Biochemist: The target is PRTRC system protein C from Bacteroides: MALECTNLERVFKYKDTILSDPNPALSADEVLLFYSNHYPELTTSSIKSEISEEGKMVFTFQTTIGTKG

The starting binder is an antibody Fv: VH: QVQLVQSGAEVKKPGSSVKVSCKASGGTLRFSSDSWVRQAPGQGLEWMGGILFLFGVANYAQKFQGRVTITADESTSTAYMELSSLRSEDTAVYYCAREKPEPSSSGRHAVFFLEIWGQGTTVTVSS VL: QSALTQPASVSASPGQSITISCTGTSSDVGYYNYVSWYQQHPGKAPKLLIFDNSRRPSGVSHRFSGSKSGNTASLTISGLQAEDEADYYCSSELPYFQFVFGTGTKVTVL

How does it sit?

Structural biologist: Numbering each chain sequentially, heavy-chain CDR-H1 and CDR-H2 cover the target helix around Leu33 and Phe34. CDR-H3 pairs with the target backbone at Ile18, and light-chain CDR-L3 meets the target loop from Ser20 to Pro24. These structures are modeled, and every effect on binding is a prediction rather than a measurement.

Biochemist: Heavy-chain Arg108 pairs backbone to backbone with target Ile18. Does Arg108→Ala bring stronger predicted binding?

Structural biologist: No, predicted binding about matches the parent sequence, which stays. Alanine keeps the backbone hydrogen bond, suggesting that the arginine side chain adds little.

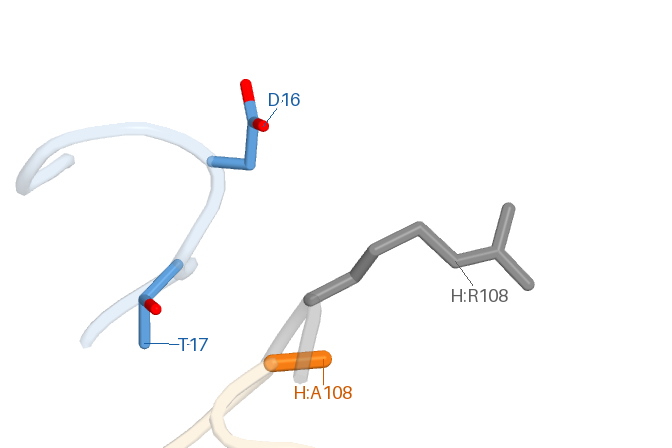
Heavy-chain Arg108→Ala, with the old side chain gray, the new one orange, and target Asp16 and Thr17 blue. Dashes in these pictures mark polar contacts in a single prediction; the text follows the consensus of the predictions, so the two can differ.

Biochemist: Heavy-chain Leu52 rests against target Pro22 and Phe34. After Leu52→Phe, is the binder expected to attach better?

Structural biologist: No, it is expected to attach less well, so leucine stays. The ring may be too bulky, but no reliable pose emerges to show it.

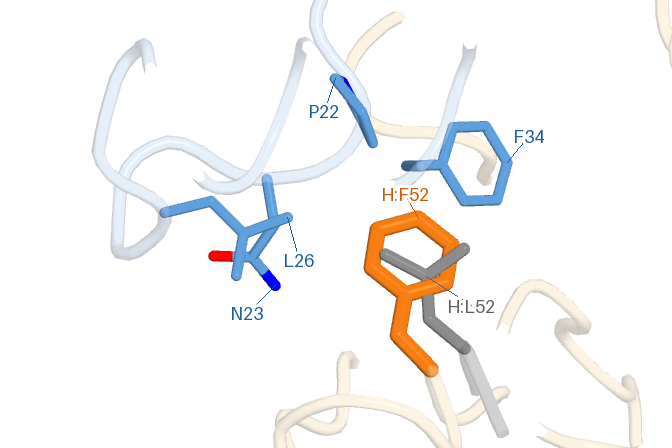
Heavy-chain Leu52→Phe near target Pro22 and Phe34.

Biochemist: Light-chain Tyr96 lies along target Asp21 through Pro24, pairing backbones with Asp21. Tell me whether Tyr96→Asn gains or loses predicted affinity.

Structural biologist: Neither; computed affinity is about unchanged, and tyrosine stays. Asparagine keeps the backbone pairing and the Pro24 contact, and its added hydrogen bond to the Asp21 backbone may offset the lost ring packing.

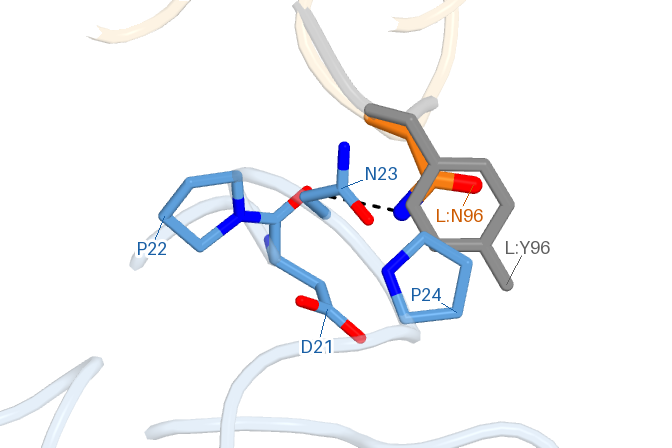
Light-chain Tyr96→Asn beside target Asp21 through Pro24.

Biochemist: Back at heavy-chain Leu52, against target Pro22 and Phe34, does Leu52→Ser strengthen modeled binding?

Structural biologist: No, modeled binding weakens, so leucine remains. The pose is again uncertain, but losses with both serine and phenylalanine suggest that a medium-sized hydrophobic side chain fits best.

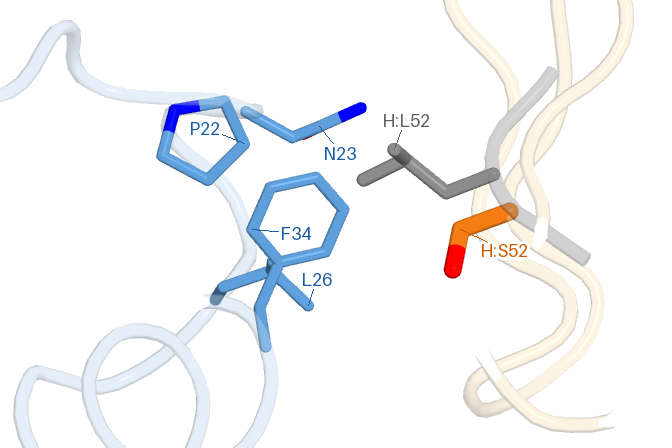
Heavy-chain Leu52→Ser near target Pro22 and Phe34.

Biochemist: Heavy-chain Pro103 only grazes target Tyr39. Can you say whether Pro103→Thr improves predicted attachment?

Structural biologist: Yes, this candidate is predicted to attach far better and becomes the parent sequence. Threonine hydrogen-bonds to Tyr39, which proline's side chain cannot do. That bond probably helps, as may the extra backbone freedom.

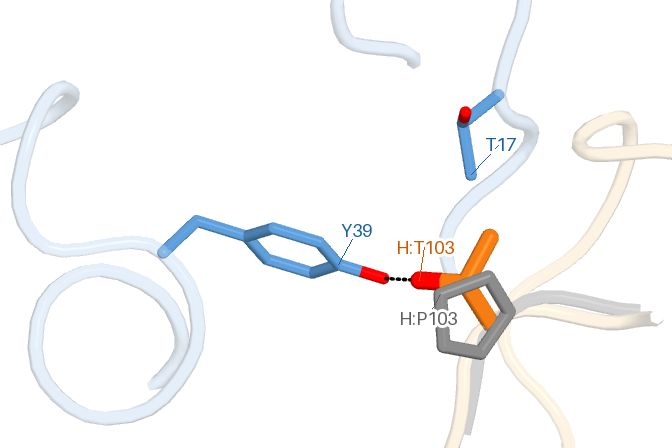
Heavy-chain Pro103→Thr with target Thr17 and Tyr39.

Biochemist: Heavy-chain Arg108 still pairs with the backbone of target Ile18. Does Arg108→Asn gain or lose computed affinity?

Structural biologist: It loses computed affinity and is dropped. The backbone bond survives, so the contacts don't explain this. Since alanine is tolerated in the earlier parent sequence, the cost may be particular to asparagine.

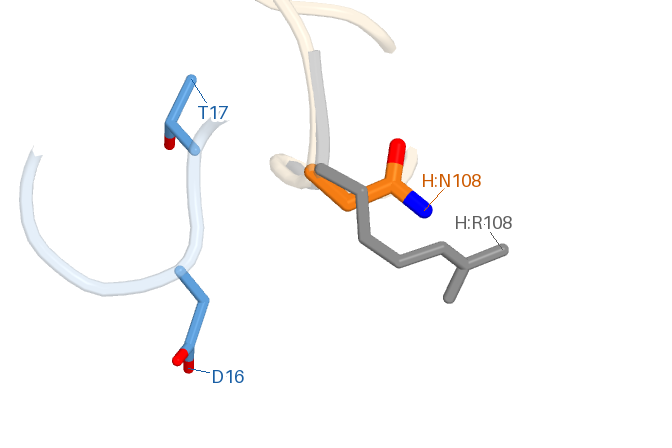
Heavy-chain Arg108→Asn near target Asp16 and Thr17.

Biochemist: Heavy-chain Ser33 has no lasting contact with the target. Does Ser33→Val bring stronger predicted binding than the parent sequence?

Structural biologist: Yes, stronger binding is predicted, and the change carries forward. Valine packs against target Phe34, which heavy-chain Phe31 now touches too. Replacing a small polar group with a branched hydrophobic one likely fills out the cluster around that ring.

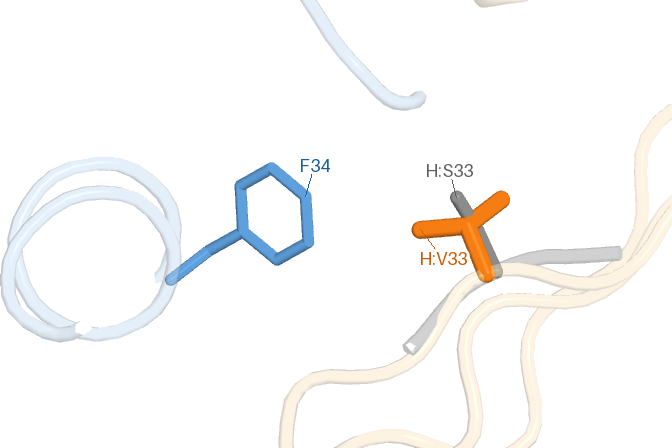
Heavy-chain Ser33→Val beside target Phe34.

Biochemist: Heavy-chain Phe31 covers target Leu33, Phe34 and Asn37. After Phe31→Asn, does the modeled binder attach better?

Structural biologist: No, it is predicted to attach less well, so phenylalanine stays. Asparagine touches Asn37 and hydrogen-bonds to the Leu33 backbone, apparently a poor trade for hydrophobic packing. Nearby, heavy-chain Phe55 reaches target Phe34, while heavy-chain Val57 loses target Leu26.

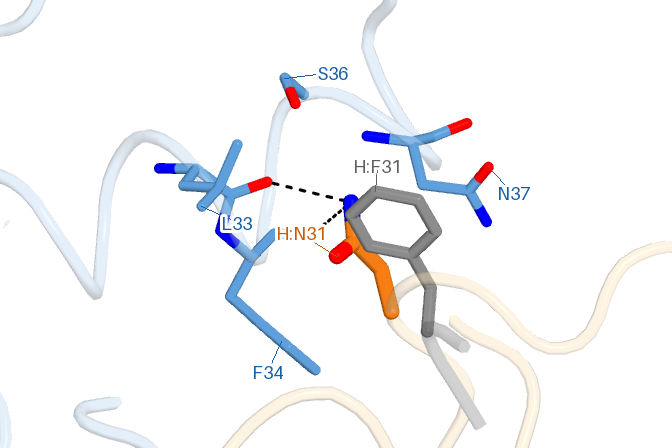
Heavy-chain Phe31→Asn with target Leu33, Phe34 and Asn37.

Biochemist: Starting from those same contacts, does heavy-chain Phe31→Met gain or lose predicted affinity?

Structural biologist: It loses predicted affinity and is set aside. Methionine holds target Leu33 and Asn37 but misses Phe34, although heavy-chain Phe55 again picks that up. Hydrophobicity alone seems insufficient here; the flat ring probably matters.

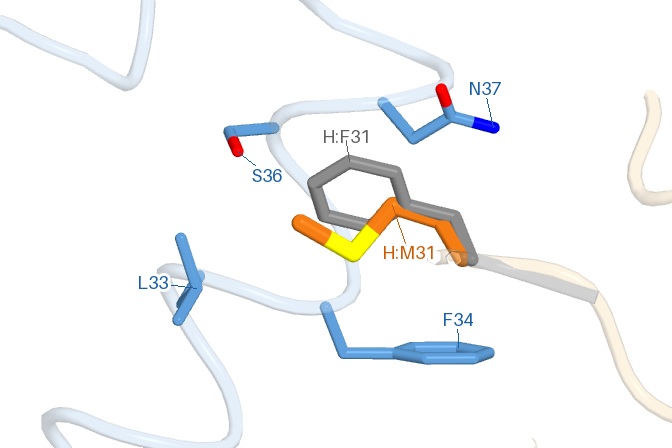
Heavy-chain Phe31→Met with target Leu33, Phe34 and Asn37.

Biochemist: Light-chain Glu93 hydrogen-bonds to target Ser20. Does Glu93→Asn strengthen computed binding?

Structural biologist: No, computed binding roughly matches the parent sequence, so glutamate stays. The shorter asparagine makes no persistent target contact, suggesting that the original bond is worth little, perhaps because water competes for it.

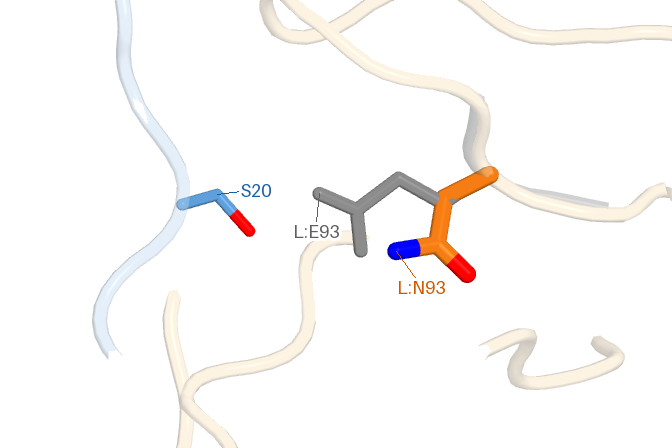
Light-chain Glu93→Asn near target Ser20.

Biochemist: Heavy-chain Glu102 just brushes target His38. Is attachment expected to improve after Glu102→Arg?

Structural biologist: No, this candidate is expected to attach far less well and is discarded. Arginine finds no stable partner on the target. Losing so faint a contact hardly explains the drop; reversing the charge may upset local electrostatics or the loop's shape.

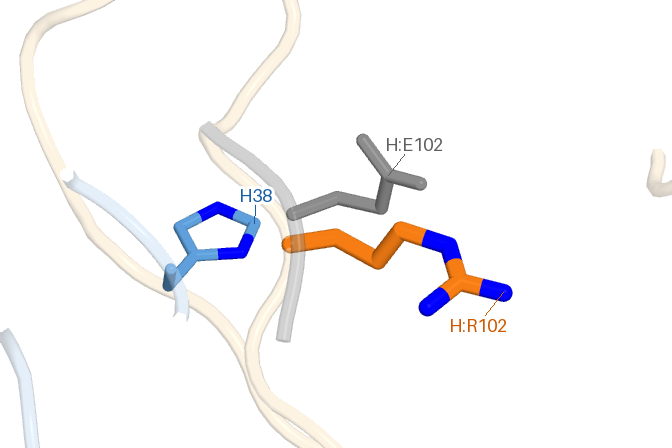
Heavy-chain Glu102→Arg near target His38.

Biochemist: Heavy-chain Phe112 leans on target Phe34 and Tyr35. Tell me whether Phe112→Leu gains or loses modeled affinity.

Structural biologist: Neither; modeled affinity is about the same, and phenylalanine stays. Leucine loses those contacts, while light-chain Phe97 gains one with target Asp21. Either that compensates or the ring contributes less than its position suggests.

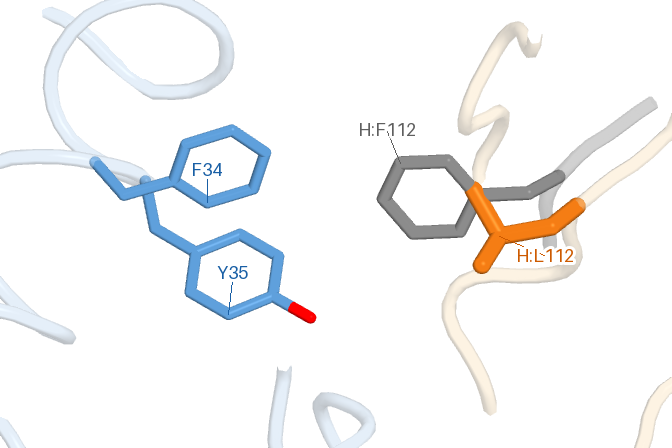
Heavy-chain Phe112→Leu with target Phe34 and Tyr35.

Biochemist: Heavy-chain Phe55 spans target Leu26, Glu30 and Leu33. Does Phe55→Leu bring stronger predicted binding?

Structural biologist: No, predicted binding weakens sharply, so the parent sequence stands. Leucine still meets Leu26 and Glu30 but falls short of Leu33. The ring's reach is probably needed to bridge the target's loop and helix.

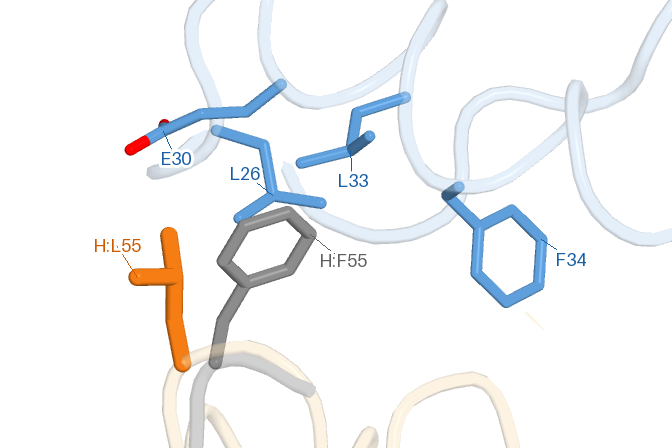
Heavy-chain Phe55→Leu with target Leu26, Glu30 and Leu33.

Biochemist: The backbone of heavy-chain Gly107 hydrogen-bonds to target Thr17. After Gly107→Tyr, is the binder predicted to attach better?

Structural biologist: No, predicted attachment is much poorer, and glycine stays. The Thr17 bond disappears, as do heavy-chain Phe31's contact with target Phe34 and heavy-chain Ala58's backbone bond to target Asn23. Such scattered losses suggest that the bulky ring distorts the loop and shifts the binder.

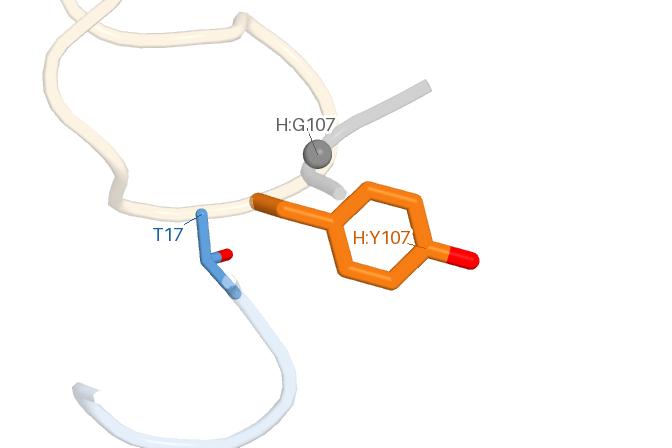
Heavy-chain Gly107→Tyr near target Thr17.

Biochemist: Heavy-chain Ala110 pairs backbones with target Ile18 and touches Leu19. Does Ala110→Thr gain or lose computed affinity?

Structural biologist: It gains computed affinity and enters the parent sequence. Threonine keeps those contacts, packs against target Tyr39, and hydrogen-bonds to the backbone and side chain of target Ser20. Its methyl and hydroxyl seem well matched to this partly hydrophobic, partly polar spot.

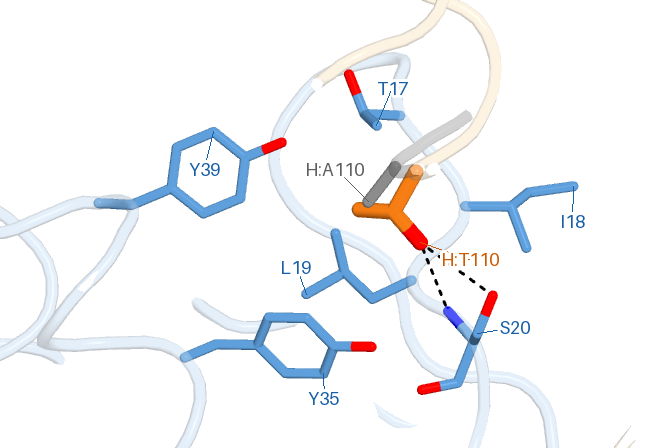
Heavy-chain Ala110→Thr with target Ile18, Leu19, Ser20 and Tyr39.

Biochemist: Heavy-chain Thr103 hydrogen-bonds to target Tyr39. Does Thr103→Pro strengthen predicted binding in this parent sequence?

Structural biologist: No, predicted binding weakens greatly, so threonine stays. Proline has no steady hold on the target, and heavy-chain Phe112 loses target Phe34 and Tyr35. Threonine may therefore position the loop as well as supply its own bond.

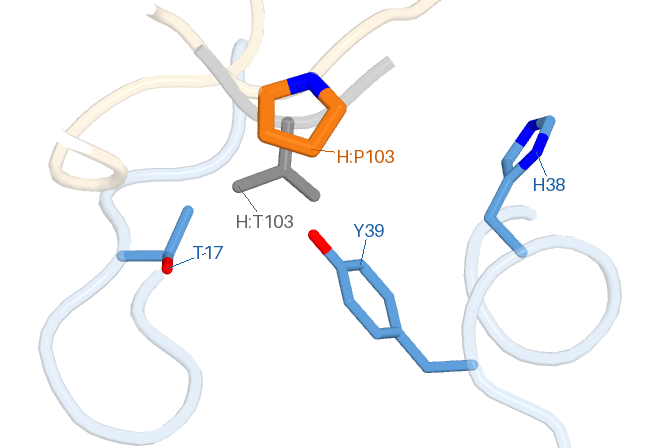
Heavy-chain Thr103→Pro with target Thr17, His38 and Tyr39.

Biochemist: Which candidate is best overall?

Structural biologist: The one carrying heavy-chain Ser33→Val + Pro103→Thr + Ala110→Thr. It is predicted to bind far better than the start, with a confidently modeled interface. Its sequence is: VH: QVQLVQSGAEVKKPGSSVKVSCKASGGTLRFSVDSWVRQAPGQGLEWMGGILFLFGVANYAQKFQGRVTITADESTSTAYMELSSLRSEDTAVYYCAREKPETSSSGRHTVFFLEIWGQGTTVTVSS VL: QSALTQPASVSASPGQSITISCTGTSSDVGYYNYVSWYQQHPGKAPKLLIFDNSRRPSGVSHRFSGSKSGNTASLTISGLQAEDEADYYCSSELPYFQFVFGTGTKVTVL

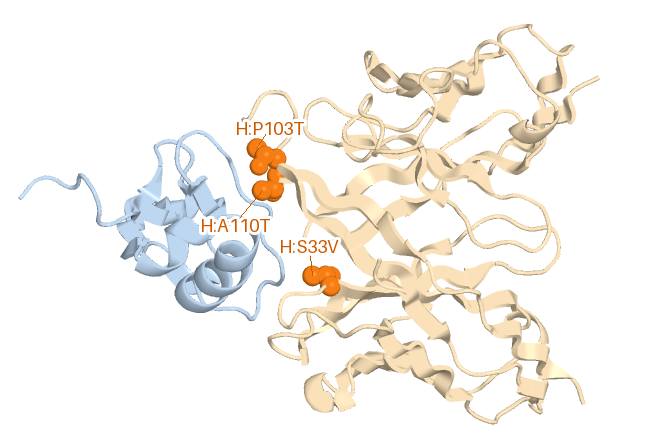
The whole final complex, with the target pale blue, the binder pale orange, and side chains that differ from the start as orange spheres.

Biochemist: So what does this target want from a binder?

Structural biologist: The predictions favor closely fitted hydrophobic cover around target Leu33 and Phe34: aromatic rings at heavy-chain 31 and 55, valine at 33 and leucine at 52. In heavy-chain CDR-H3, they favor backbone pairing with target Ile18 and small hydroxyl-bearing side chains, Thr103 for target Tyr39 and Thr110 for target Ser20.

Light-chain 93 and 96 and heavy-chain 112 look more forgiving, though on one change each. The predictions argue against heavy-chain changes that remove the rings at 31 or 55, make 52 bulkier or small and polar, or put arginine in place of Glu102, proline at 103, a large ring in place of Gly107, or asparagine at 108.